Engineer: The target is an NHL repeat containing protein from Bdelloidea: MDKYGFLYVSDHNKNEVRRWKMGEYNNEGIVVAGGNGKGNKLNQLSNPSFMFVDEDQSVYVSDNNNHRVMKWRKDAKEGIVVAGGIGQGGNLNQLYYPEGVIVDNLGQIYVADSMNHRIMRWYEGKEEGEIVVGGNGQGYQSNQLYGPAGLSFDEEGNLYIADHFNHRIQKFEVIL

The starting binder is: MKIKIIIENEGAVSELELEVDPDSRLVVVAAGAVTTVDLAQLPNLEPTRRNGKKVVIFRVRNLE

Analyst: All structures and binding effects here are computed predictions, not experimental measurements.

Engineer: What do the binder swaps I5W and R25K do to binding?

Analyst: I5, on strand 1, has no steady target contact. Loop residue R25 packs and backbone-bonds with target H12 and salt-bridges target E99. The pair greatly impairs predicted binding, so the start remains our template, the design to beat. No reliable pose emerges to show which swap is responsible.

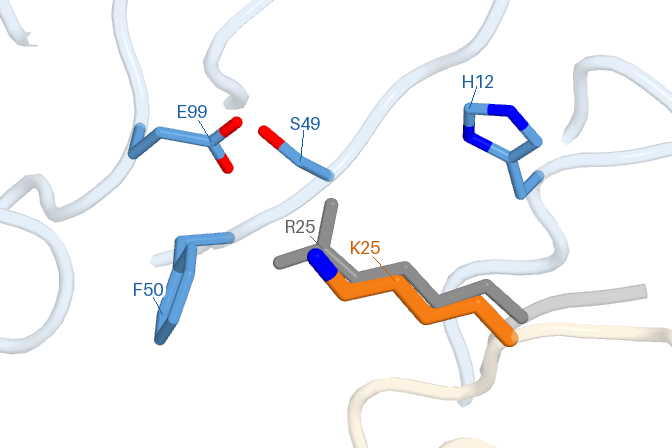
R25K, old side chain gray and new orange, with target H12, S49, F50 and E99 in blue. In every panel, a dashed line is a polar contact in that particular model; the text follows the consensus of the predictions, so the two can differ.

Engineer: My colleague thinks the A30Y candidate binds more poorly than the template. Does it?

Analyst: A30, on strand 3, rests against target L7 and M22. No, predicted binding is stronger, and this becomes the template. Tyrosine keeps both contacts, reaches target G5 and F6, and hydrogen-bonds to G5's backbone. Its ring probably covers surface that alanine leaves bare.

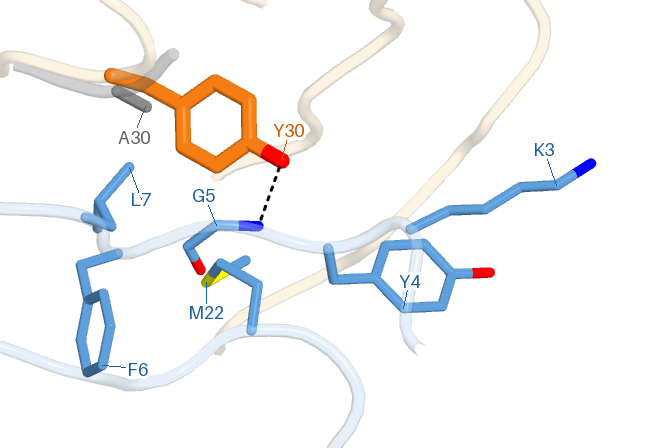
A30Y with target G5, F6, L7 and M22.

Engineer: Which way does binding move with I5K and E15Y?

Analyst: I5 now grazes target V9, and E15, on strand 2, grazes target M22. Predicted binding drops steeply, and both swaps are discarded. There is no dependable pose, though placing a charge in hydrophobic surroundings at position 5 could be costly.

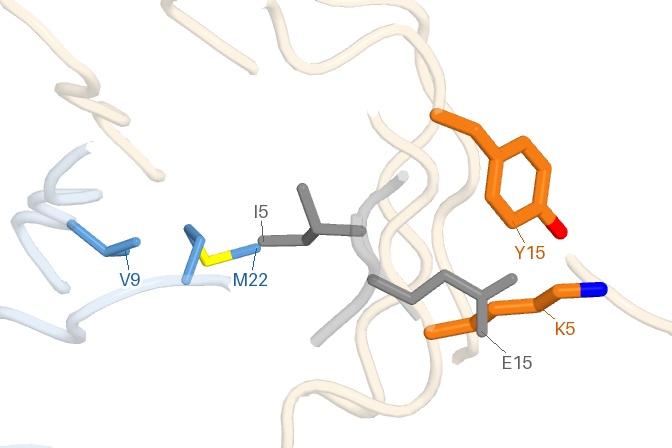
I5K and E15Y laid onto the template's pose, with target V9 and M22.

Engineer: Explain what L18Y with R50F does.

Analyst: L18, on strand 2, lies against target W20, while R50, on strand 5, only brushes target S152. The pair enhances predicted binding and joins the template. Y18 keeps W20 and adds a hydrogen bond to target D11, binder F50 stays peripheral, and binder D21 loses target N13. Neither swap can take the credit alone.

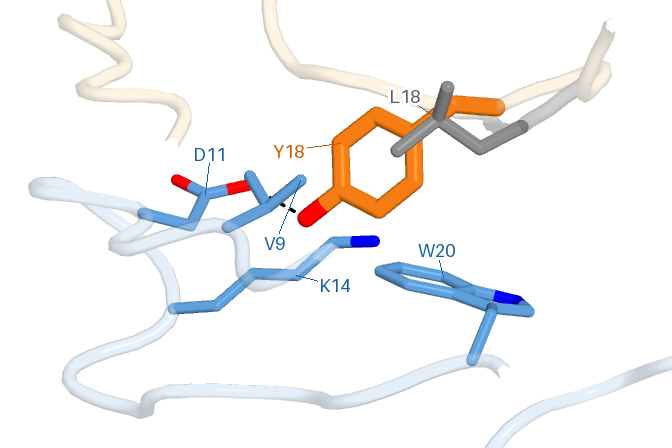
L18Y with target V9, D11, K14 and W20.

Engineer: Is the candidate with A12M and V29Y weaker than the template?

Analyst: A12, on strand 2, touches target K3. V29, on strand 3, pairs backbones with target Y8 and touches M51. No, predicted binding is comparable, so the template stays. M12 adds target Y4, and Y29 packs against target Y8, F52 and V53, hydrogen-bonding to V53's backbone. These extra contacts bring no evident benefit.

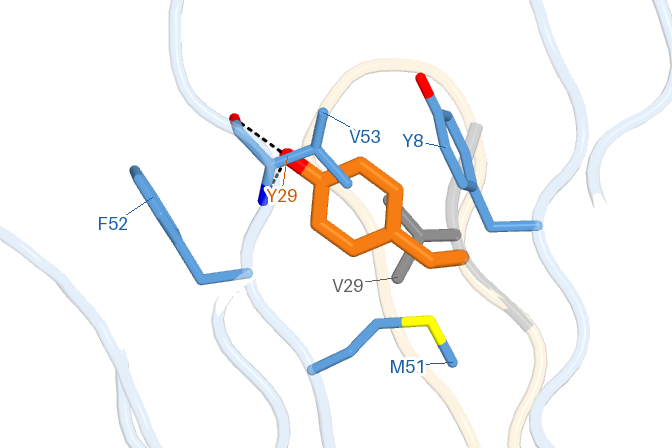
V29Y with target Y8, M51, F52 and V53.

Engineer: Give the direction of any change for V28L with P47A.

Analyst: V28, on strand 3, sits against target L7 and V9, while P47, on strand 5, has no steady contact. Predicted binding moves upward, and both swaps are kept. L28 touches only V9, A47 makes no contact, and binder I5 replaces I7 against target L7. The larger leucine may settle this hydrophobic cluster differently, though P47A could contribute.

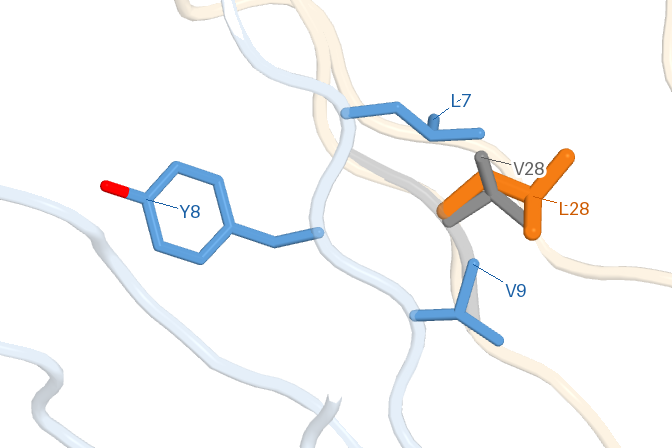
V28L with target L7, Y8 and V9.

Engineer: How do I7V and Y18R affect binding?

Analyst: I7, on strand 1, skims target L7 and M22, and Y18 engages target D11 and W20. Predicted binding is essentially unchanged, and the template stands. V7 touches M22. The arginine keeps W20 and salt-bridges target E16, but lies near the target's positive K14 and R18, so attraction and repulsion may cancel.

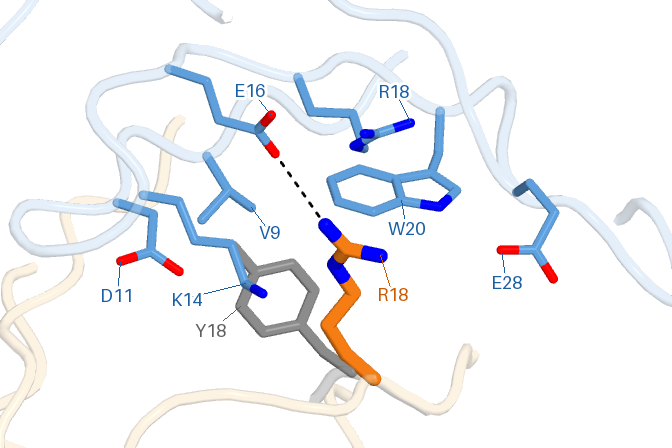
Y18R with target D11, K14, E16, R18 and W20.

Engineer: My colleague expects poorer binding from I7F with L28M. Your opinion?

Analyst: I7 lightly contacts target L7 and M22, and L28 meets target V9. Yes, predicted binding is far poorer, so neither is kept. F7 packs against L7 and M22, and M28 retains V9, but binder Y30 moves its hydrogen bond from target G5 to Y4. Crowding is plausible, with either swap a possible cause.

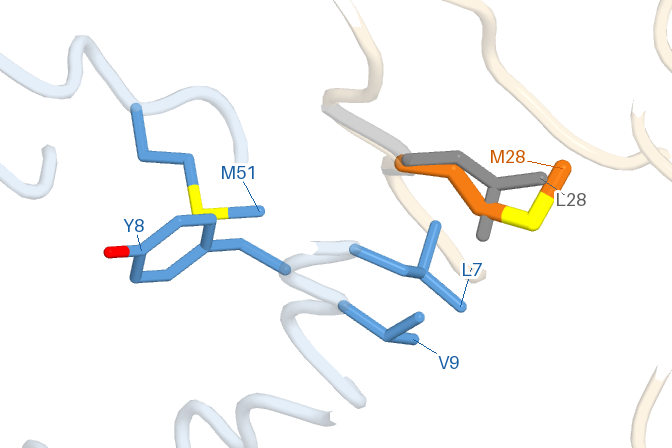
L28M with target L7, Y8, V9 and M51.

Engineer: Which direction for V27T with Y30F?

Analyst: V27, on strand 3, pairs backbones with target S10 and touches S49 and F50. Y30 covers target G5 through L7 and M22. Neither direction: predicted binding holds level, and the template stays. T27 hydrogen-bonds to target S49's backbone. F30 loses the G5 bond but keeps the packing, suggesting that the ring matters more than its hydroxyl.

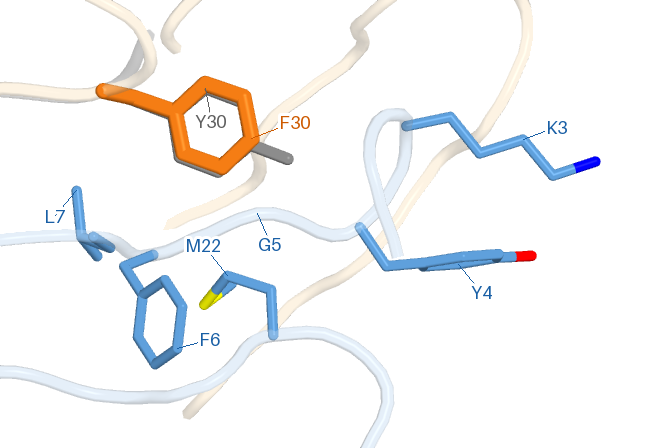
Y30F with target G5, F6, L7 and M22.

Engineer: What is the effect of N9F with P43K?

Analyst: Neither N9, on strand 1, nor loop residue P43 steadily touches the target. The pair enhances predicted binding and enters the template. The new residues make no steady contact either, so the interface does not explain the gain.

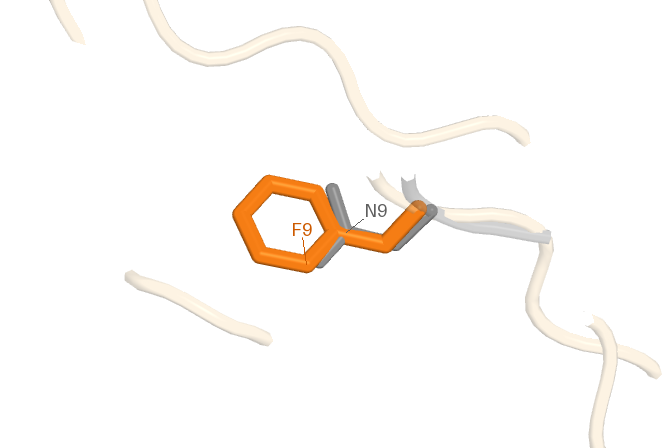
N9F, with no target residue close enough to draw.

Engineer: Does the candidate with S24D and T36N bind more poorly?

Analyst: Loop residue S24 hydrogen-bonds to target D11 and N13's backbone, and T36, on strand 4, leans on target F50. Yes, predicted binding is much weaker, and the template is retained. No trustworthy pose results. Aspartate might repel the acidic D11, but T36N could also be responsible.

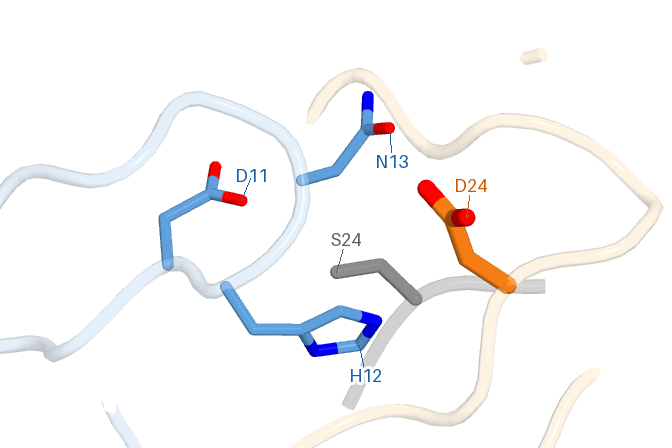
S24D with target D11, H12 and N13.

Engineer: Where does binding go with Y18K and V29S?

Analyst: Y18 contacts target D11 and W20, and V29 contacts target Y8 and M51. Predicted binding stays about level, so neither is adopted. K18 loses the D11 bond and lies near target K14, a like charge, but keeps W20. S29 preserves both contacts. The surviving packing and backbone pairing may suffice.

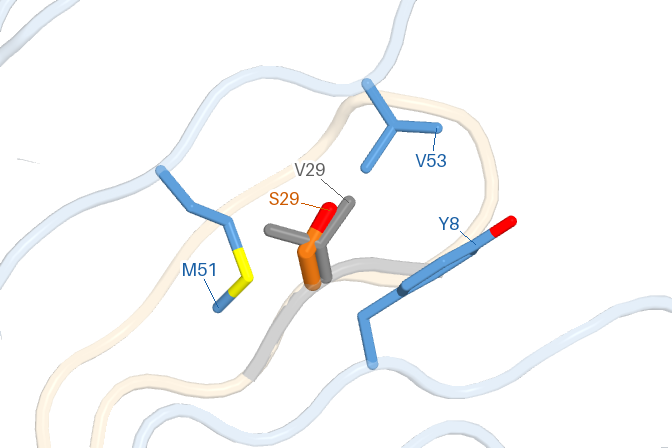
V29S with target Y8, M51 and V53.

Engineer: Explain the effect of L28R with V29I.

Analyst: L28 rests on target V9, while V29 pairs with target Y8 and touches M51. Predicted binding is severely impaired, and the candidate is dropped. The pose shifts: R28 now pairs with target S10, I29 touches target L7, and binder Y30 pairs with Y8. Strand 3 slips by one residue, perhaps to avoid burying arginine's charge against V9.

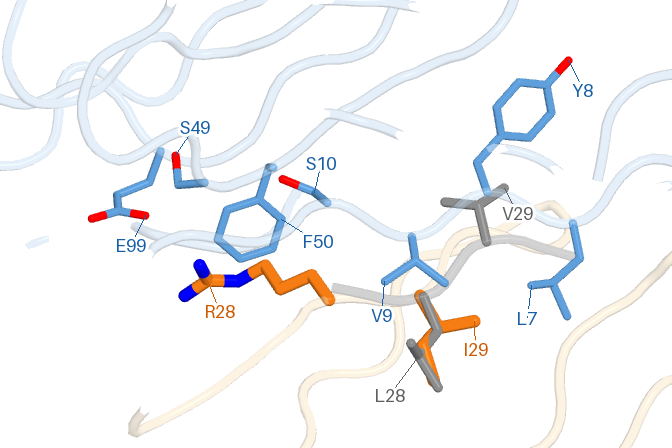
L28R and V29I, the old binder laid onto the candidate's pose, with target L7, Y8, V9, S10, S49 and F50.

Engineer: Is I5M with V13E weaker, as my colleague suspects?

Analyst: I5 touches target L7, and V13, on strand 2, grazes target Y4. No, predicted binding is similar, leaving the template in place. M5 reaches target L7 and V9, while E13 stays marginal. Flexible, hydrophobic methionine seems an adequate substitute for isoleucine.

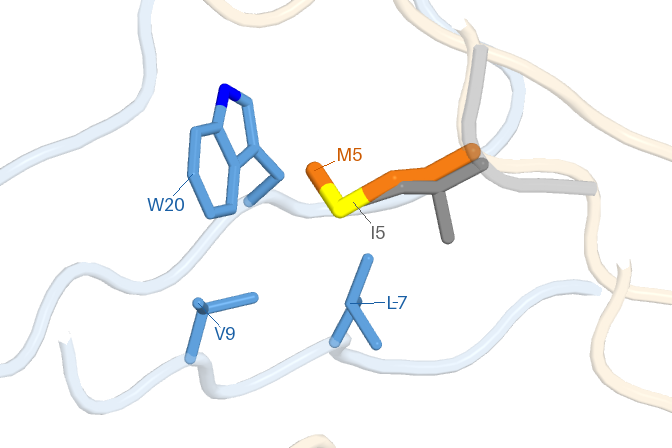
I5M with target L7, V9 and W20.

Engineer: Indicate any change for Y18L with V27T.

Analyst: Y18 meets target D11 and W20, and V27 meets target S10, S49 and F50. No clear change is predicted, so the template holds. L18 keeps only W20, while T27 again bonds to S49's backbone. Either the D11 bond is worth little or threonine compensates for its loss.

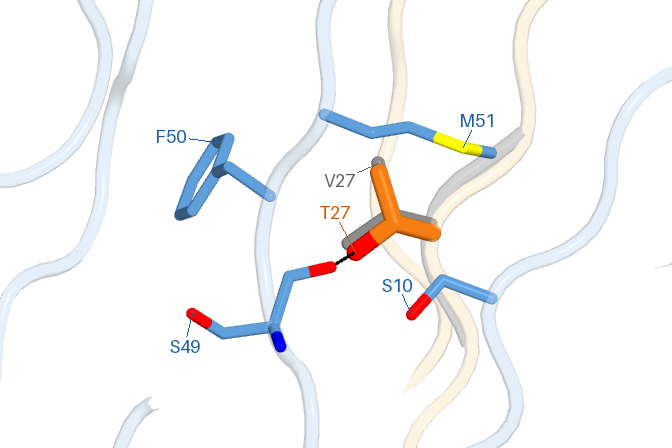
V27T with target S10, S49, F50 and M51.

Engineer: What do V13L and R25V do?

Analyst: V13 hardly reaches target Y4, whereas R25 holds target H12 and E99. They sharply impair predicted binding and are set aside. L13 has no steady contact, and binder A12 and S14 leave Y4. V25 keeps the backbone bond but loses the H12 packing and E99 salt bridge, a likely cost, though V13L may share the blame.

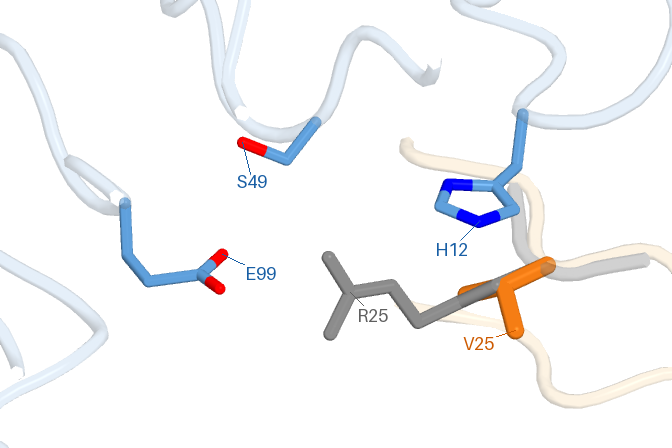
R25V with target H12, S49 and E99.

Engineer: Does V27P bind more poorly than the template?

Analyst: V27 pairs with target S10 and packs against S49 and F50. Yes, predicted binding is weaker, so valine stays. P27 retains F50 and a backbone bond to S10 but loses S49, and binder S24 loses its bonds to target D11 and N13's backbone. Proline, rigid and lacking an amide hydrogen, probably distorts the strand and preceding loop.

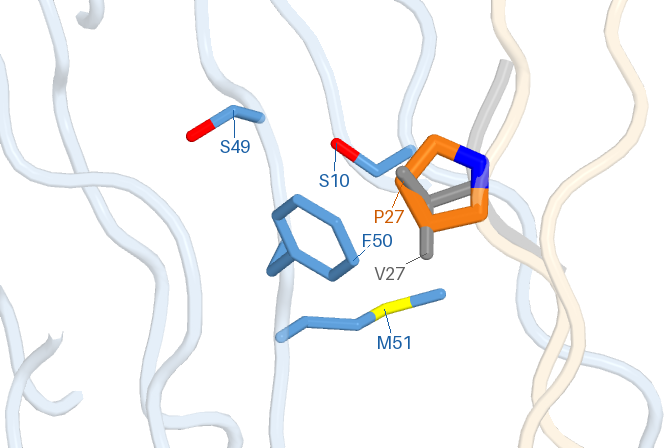
V27P with target S10, S49, F50 and M51.

Engineer: Which design comes out best overall?

Analyst: The template carrying N9F, L18Y, V28L, A30Y, P43K, P47A and R50F, predicted to bind far better than the start: MKIKIIIEFEGAVSELEYEVDPDSRLVLVYAGAVTTVDLAQLKNLEATRFNGKKVVIFRVRNLE

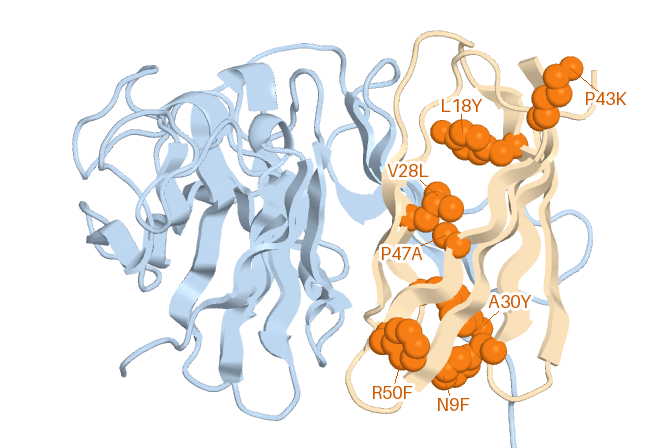
The final complex, target pale blue and binder pale orange, with side chains that differ from the start as orange spheres.

Engineer: What does this target want from a binder?

Analyst: The predictions favor a strand pairing with target S10 and Y8 through binder positions 27 and 29. Position 27 accepts valine or threonine, and 29 tolerates varied side chains. Leucines at 26 and 28 cover target V9, and an aromatic ring at 30 gives the only gain traceable to a single swap.

They also favor serine at 24 for target D11 and N13, and arginine at 25 for target H12 and E99. Position 18 is permissive, with every side chain tried reaching target W20, while 5 suits isoleucine or methionine.

They disfavor proline at 27. On the less certain evidence of paired swaps, they also argue against aspartate at 24, replacing R25, arginine or methionine at 28, phenylalanine at 7, and tryptophan or lysine at 5.